The target was a PTS EIIA type-4 domain-containing protein from Pediococcus.

Target sequence: MKYDVCIVGHGNFPDGVESAMKLLVGCEGDITRFNLDQNTTHDQFHDEVKKYLEEHPNVIVFADMTGGAPYQITAELILDAQRENQYILSSVSMNVVLDVYLKNSMDQLNPDNIVETFEHVIAESNKLTMVTPNKTSFEEDDIEEGFI

Starting binder sequence: SEYVEITKSELAEFIEDLIDNGEVTPQQKFVLTLMLRALSDDDDPDEVIKVPVDLLKYIVSRL

All structures and outcomes here were computed rather than measured, and real binding may differ.

## Mutant 1: Lys8 and Ala38

With glutamine in place of both Lys8 and Ala38, the binder ranked far worse than the starting design, the first template. Lys8 in helix 1 had hydrogen-bonded to target Gln108, and Ala38 in helix 2 had rested against target Lys103. The mutant could not be placed reliably, so a lost bond and crowding both remained possible causes.

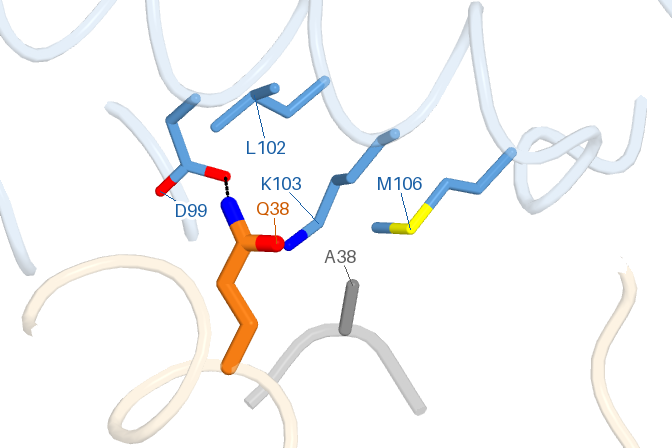
Glutamine in place of Ala38 near target Asp99, Leu102, Lys103 and Met106, with the old side chain gray, the new one orange and target residues blue. In every panel, a dashed line is a polar contact in that particular model; the description keeps to bonds found in a majority of the models.

## Mutant 2: Gln27, Leu39 and Lys50

Leucine in place of Gln27, methionine in place of Leu39 and tyrosine in place of Lys50 ranked about level with the template, which was kept. Position 27 traded a hydrogen bond to the target's Leu23 backbone for contact with its Leu24. Met39 reached target Met106, while Tyr50 stayed peripheral. Binder Ala38 and Leu55 gained packing and Val31 lost it, so the changes may have cancelled.

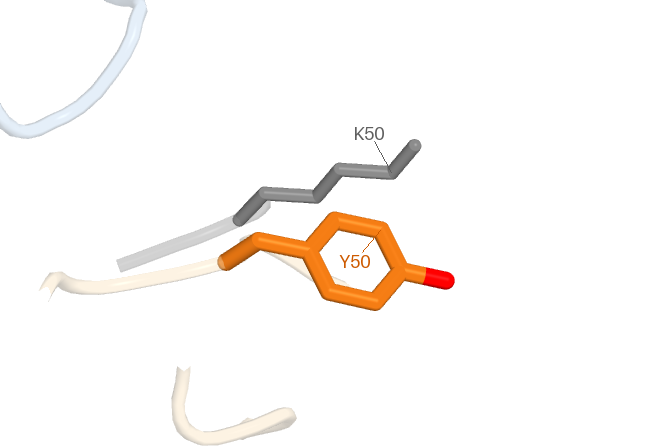
Tyrosine in place of Lys50, with no target residue near enough to draw.

## Mutant 3: Met35 and Leu55

Phenylalanine in place of Met35, with histidine in place of Leu55, came out behind in the prediction. From helices 2 and 3, both original residues had leaned on target Leu102, and Met35 also on Met106. Rigid rings may have fitted this hydrophobic patch poorly, though the mutant's position was too uncertain to tell.

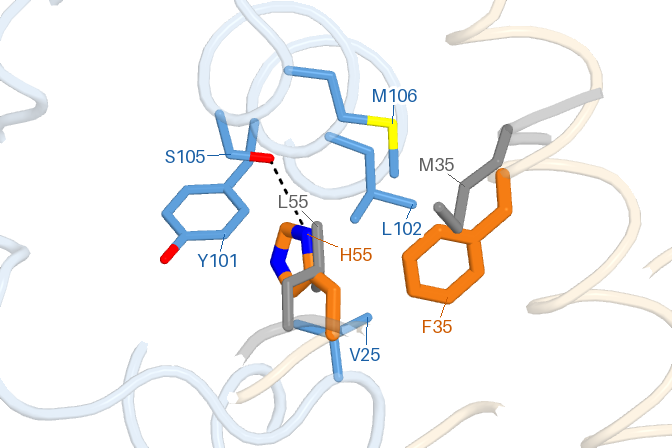
Histidine in place of Leu55 and phenylalanine in place of Met35, beside target Val25, Leu102 and Met106.

## Mutant 4: Val31 and Lys50

The calculation strongly disfavored glutamate in place of Val31 together with phenylalanine in place of Lys50. Val31 had nestled against target Val25 and Leu102, whereas Lys50 in strand 2 only grazed the target. No dependable complex emerged. A charge among hydrophobic side chains was the likelier culprit, but it was not tested alone.

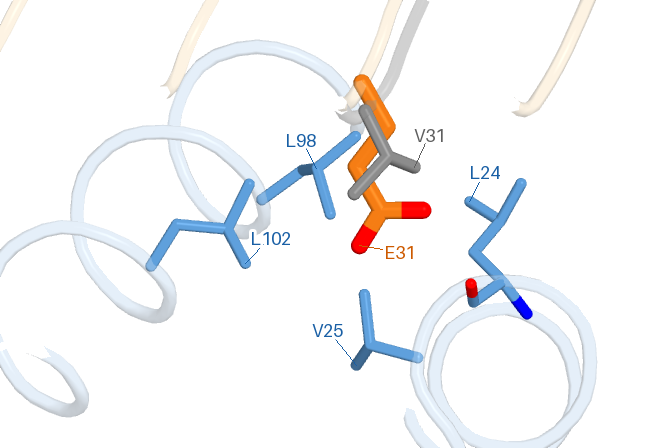
Glutamate in place of Val31, overlaid on the earlier design's pose, near target Leu24, Val25, Leu98 and Leu102.

## Mutant 5: Gln27 and Phe30

Tyrosine in place of Gln27 and asparagine in place of Phe30 ranked worse. These helix 2 positions had supplied the bond to the target's Leu23 backbone and a ring against its Leu98. Small, polar asparagine would cover a leucine poorly, but without a trustworthy pose neither mutation could be singled out.

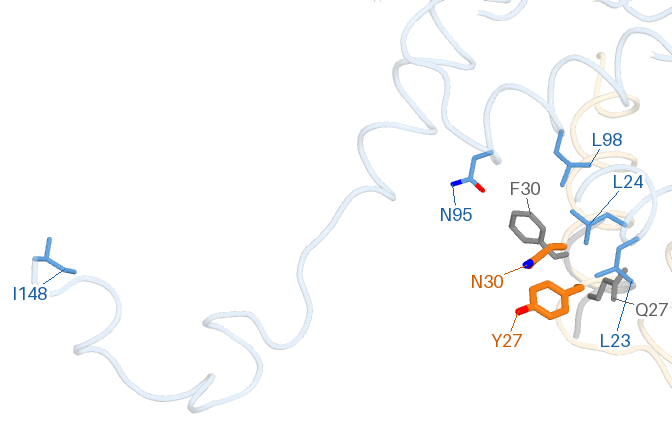
Tyrosine in place of Gln27 and asparagine in place of Phe30, near target Leu23, Leu24, Asn95 and Leu98.

## Mutant 6: Phe30 and Tyr58

Arginine in place of Phe30, with tryptophan in place of Tyr58, came out roughly even and was not kept. Arg30 gave up target Leu98 and merely brushed Asn95 and Leu128. Tyr58 in helix 3 had lain along target Leu23 to Gly26 and hydrogen-bonded to the Lys22 and Leu23 backbone; tryptophan retained only the packing against Leu24 and Val25. New contact between binder Leu39 and target Met106 perhaps offset these losses.

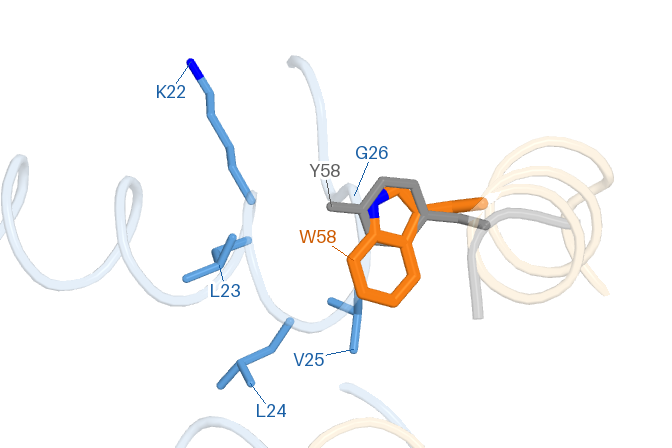
Tryptophan in place of Tyr58, alongside target Lys22 through Gly26.

## Mutant 7: Phe30, Pro52 and Leu55

A mutant carrying leucine in place of Phe30, valine in place of Pro52 and phenylalanine in place of Leu55 fell far behind in the prediction. The original residues had touched target Leu98, Ser105 and Leu102, respectively. All replacements were nonpolar, yet the docking became uncertain, suggesting that shape mattered as well as hydrophobicity.

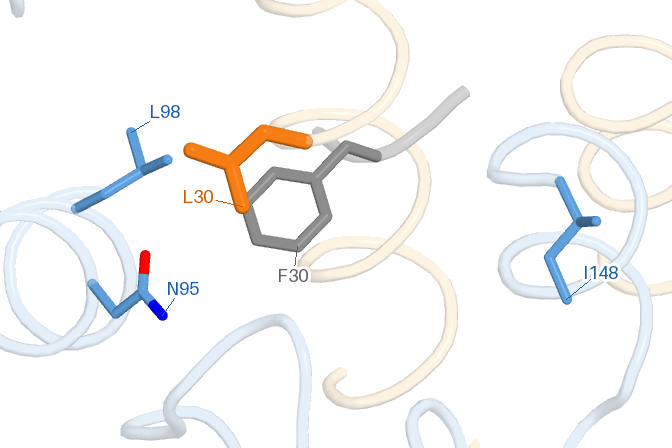
Leucine in place of Phe30, near target Asn95, Leu98 and Ile148.

## Mutant 8: Ile49, Pro52 and Tyr58

Tyrosine in place of Ile49, aspartate in place of Pro52 and leucine in place of Tyr58 ranked far worse, with no reliable placement. Ile49 had been marginal, while Pro52 had met target Ser105. Leucine could not reproduce Tyr58's hydrogen bonding, and Asp52 may have brought an unwelcome negative charge near target Asp30.

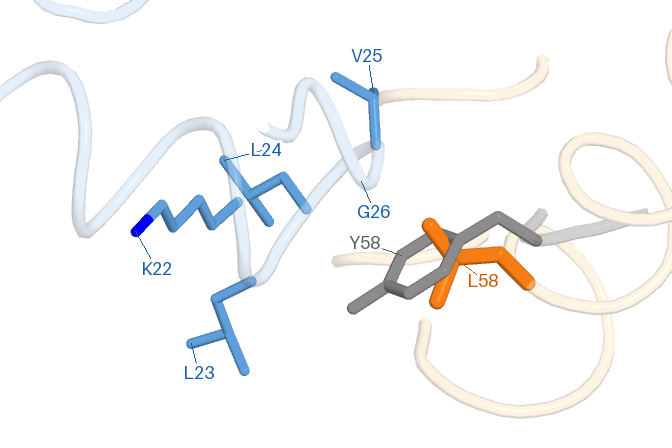
Leucine in place of Tyr58, beside target Lys22 through Gly26.

## Mutant 9: Phe30, Met35 and Tyr58

The calculation disfavored tyrosine in place of Phe30 combined with glutamine in place of Met35 and phenylalanine in place of Tyr58. Position 30 kept a ring, but a polar amide replaced the methionine against target Leu102 and Met106, and position 58 lost its hydroxyl. The unresolved binding mode left it unclear which mattered.

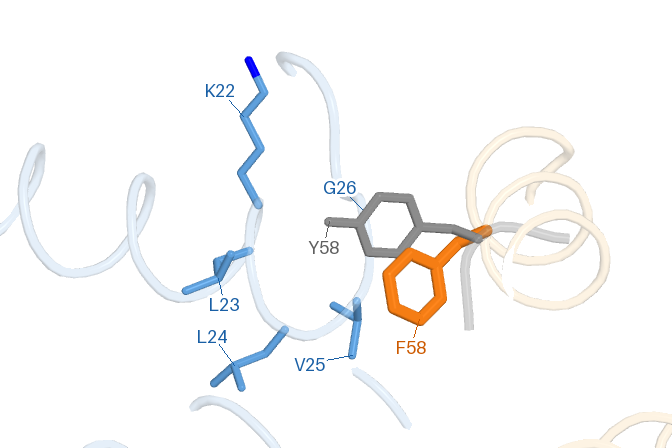
Phenylalanine in place of Tyr58, next to target Lys22 through Gly26.

## Mutant 10: Phe30 and Met35

With leucine in place of Phe30 and tyrosine in place of Met35, the binder came out far behind in the prediction and found no credible pose. The side chain facing target Leu98 shrank, while the one facing Leu102 and Met106 grew bulkier. Both substitutions echoed earlier losses, again without being separated.

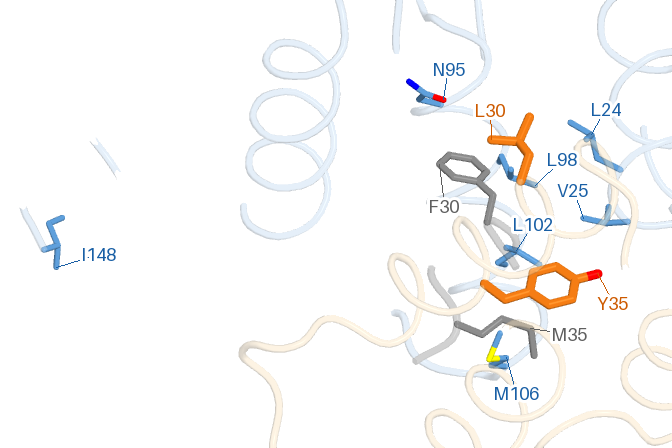
Tyrosine in place of Met35 and leucine in place of Phe30, near target Leu98, Leu102 and Met106.

## Mutant 11: Leu11, Lys50 and Leu55

Glutamate in place of Leu11, methionine in place of Lys50 and glutamine in place of Leu55 ranked far worse. Leu11 and Lys50 had only skimmed the target, but Leu55 had sat against its Leu102. The complex was poorly defined. Replacing leucines with polar residues may have disturbed that contact or the binder's own fold.

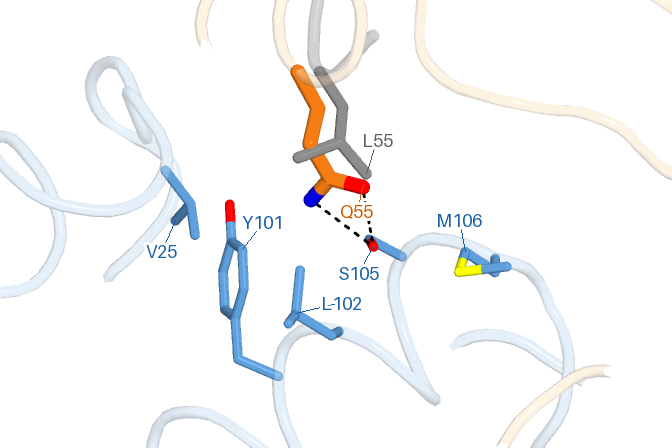
Glutamine in place of Leu55, near target Val25, Tyr101, Leu102, Ser105 and Met106.

## Mutant 12: Gln27, Phe30 and Lys50

Aspartate in place of Gln27, tyrosine in place of Phe30 and serine in place of Lys50 ranked far better, and this mutant became the template. Asp27 exchanged the bond to target Leu23 for contact with Leu24, Tyr30 stayed against target Leu98, and the Ser50 backbone hydrogen-bonded to target Lys2.

These modest changes did not fully explain the gain. Leucine at 27 had also reached Leu24, and Tyr30 had appeared in a losing combination, so the credit belonged to the set.

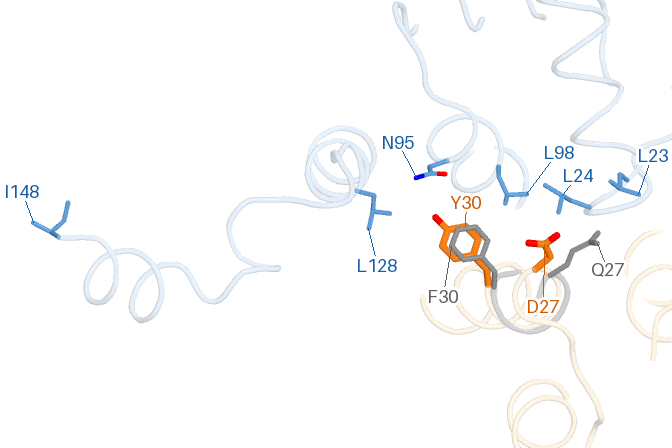
Tyrosine in place of Phe30 and aspartate in place of Gln27, near target Leu23, Leu24, Asn95 and Leu98.

## Mutant 13: Pro52 and Asp54

Lysine in place of both Pro52 and Asp54 came out ahead in the prediction and was carried forward. Lys52 kept the contact with target Ser105, added a backbone-to-backbone hydrogen bond there and formed a salt bridge with target Asp30. Unlike proline, lysine has a backbone NH to donate.

Asp54 in helix 3 had made no steady contact, whereas Lys54 also paired with target Asp30, touched Cys27 and hydrogen-bonded to the Glu28 backbone. Matching this acidic loop probably outweighed the loss of Ser50's bond to target Lys2.

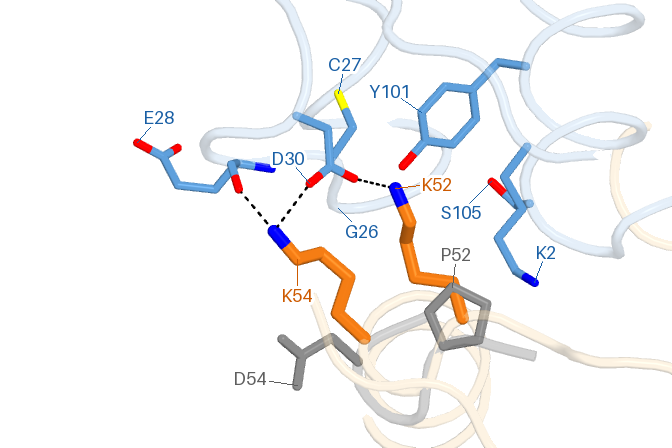
Lysine in place of Pro52 and Asp54, near target Cys27, Glu28, Asp30 and Ser105.

## Mutant 14: Ala12 and Ala38

The calculation favored threonine in place of both Ala12 and Ala38, making this the next template. Position 12 had no steady target contact before or after. Ala38 had only grazed target Lys103, Met106 and Gln108 in the preceding template; Thr38 fitted against them and hydrogen-bonded to Lys103. Its compact, partly polar side chain was the likelier source of the gain, which came although Lys52 lost its packing against target Asp30.

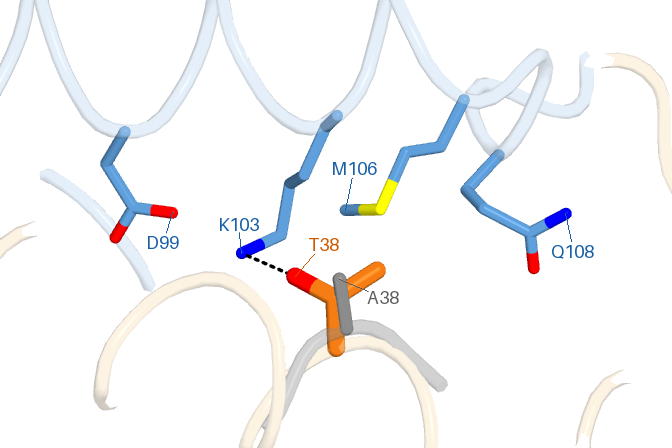
Threonine in place of Ala38, beside target Asp99, Lys103, Met106 and Gln108.

## Mutant 15: Glu23 and Tyr58

Lysine in place of the binder's Glu23, with asparagine in place of Tyr58, ranked worse. Loop position 23 made no lasting contact either way. Asn58 touched target Val25 and Gly26 and hydrogen-bonded to their backbone, but abandoned Lys22, Leu23 and Leu24. Those new bonds apparently could not replace the reach and surface of the ring.

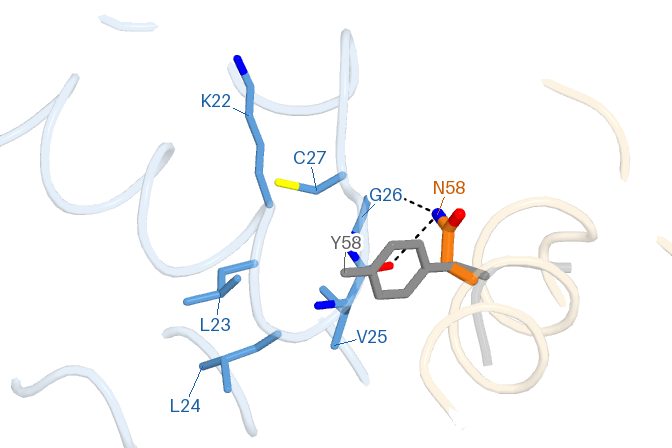
Asparagine in place of Tyr58, alongside target Lys22 through Cys27.

## Mutant 16: Tyr3 and Asp27

Leucine in place of Tyr3 and alanine in place of Asp27 came out far behind in the prediction. Leu3 in strand 1 still met target Lys2, but Ala27 scarcely reached target Leu24. Binder Tyr30 also lost a hydrogen bond to target Asn95 that was present in the template, while Ser50 regained its bond to Lys2. This pointed toward position 27 without isolating it.

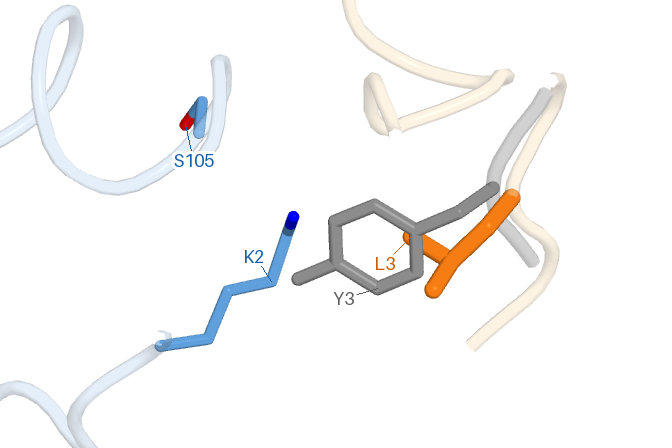
Leucine in place of Tyr3, near target Lys2 and Ser105.

## Mutant 17: Leu32 and Arg62

Threonine in place of Leu32 and lysine in place of Arg62 ranked about the same, leaving the template unchanged. Position 32 had no stable target contact, and either basic residue at 62 only brushed target Leu23. A new backbone hydrogen bond between binder Ser50 and target Asp107 brought no evident advantage.

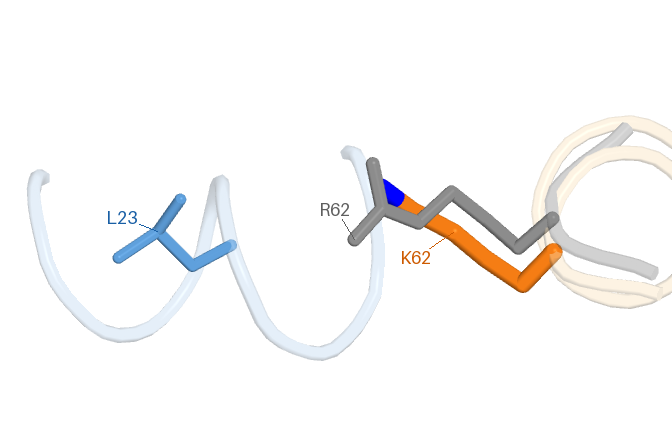
Lysine in place of Arg62, near target Leu23.

## The final design and the target's preferences

Mutant 14 was the best overall, ranking far better than the start with a confidently predicted interface. It carried Thr12, Asp27, Tyr30, Thr38, Ser50, Lys52 and Lys54.

Final binder sequence: SEYVEITKSELTEFIEDLIDNGEVTPDQKYVLTLMLRTLSDDDDPDEVISVKVKLLKYIVSRL

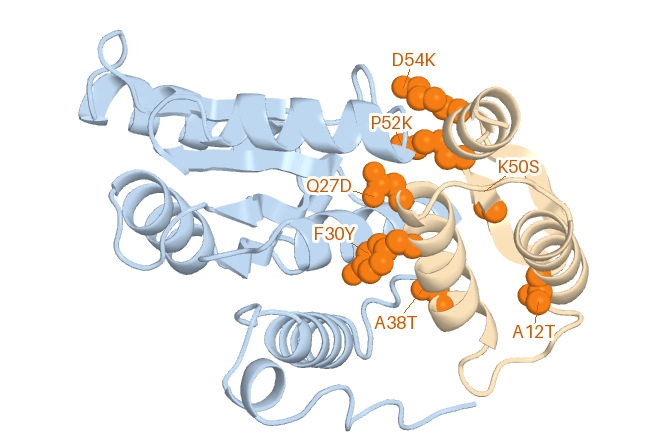
The whole final complex, with the target pale blue, the binder pale orange and side chains differing from the start as orange spheres.

The predictions favored an aliphatic center, with binder Val31, Leu34, Met35 and Leu55 around target Leu102 and its neighbors Val25, Leu98 and Met106. Tyrosines flanked it: binder Tyr30 covered target Leu98 and bonded to Asn95, while Tyr58 lay along the Lys22 to Gly26 stretch, where tryptophan was tolerated.

At the rim, the calculation favored lysines at 52 and 54 facing target Asp30, threonine at 38 against target Lys103, and aspartate at 27 beside target Leu24, accompanied by serine at 50. Binder Lys8 retained its bond to target Gln108.

Combinations that put polar residues or rings into the aliphatic center, smaller residues at 30 or 58, or alanine at 27 were disfavored and looked best avoided. Because mutations always came in groups, each of these preferences remained an inference.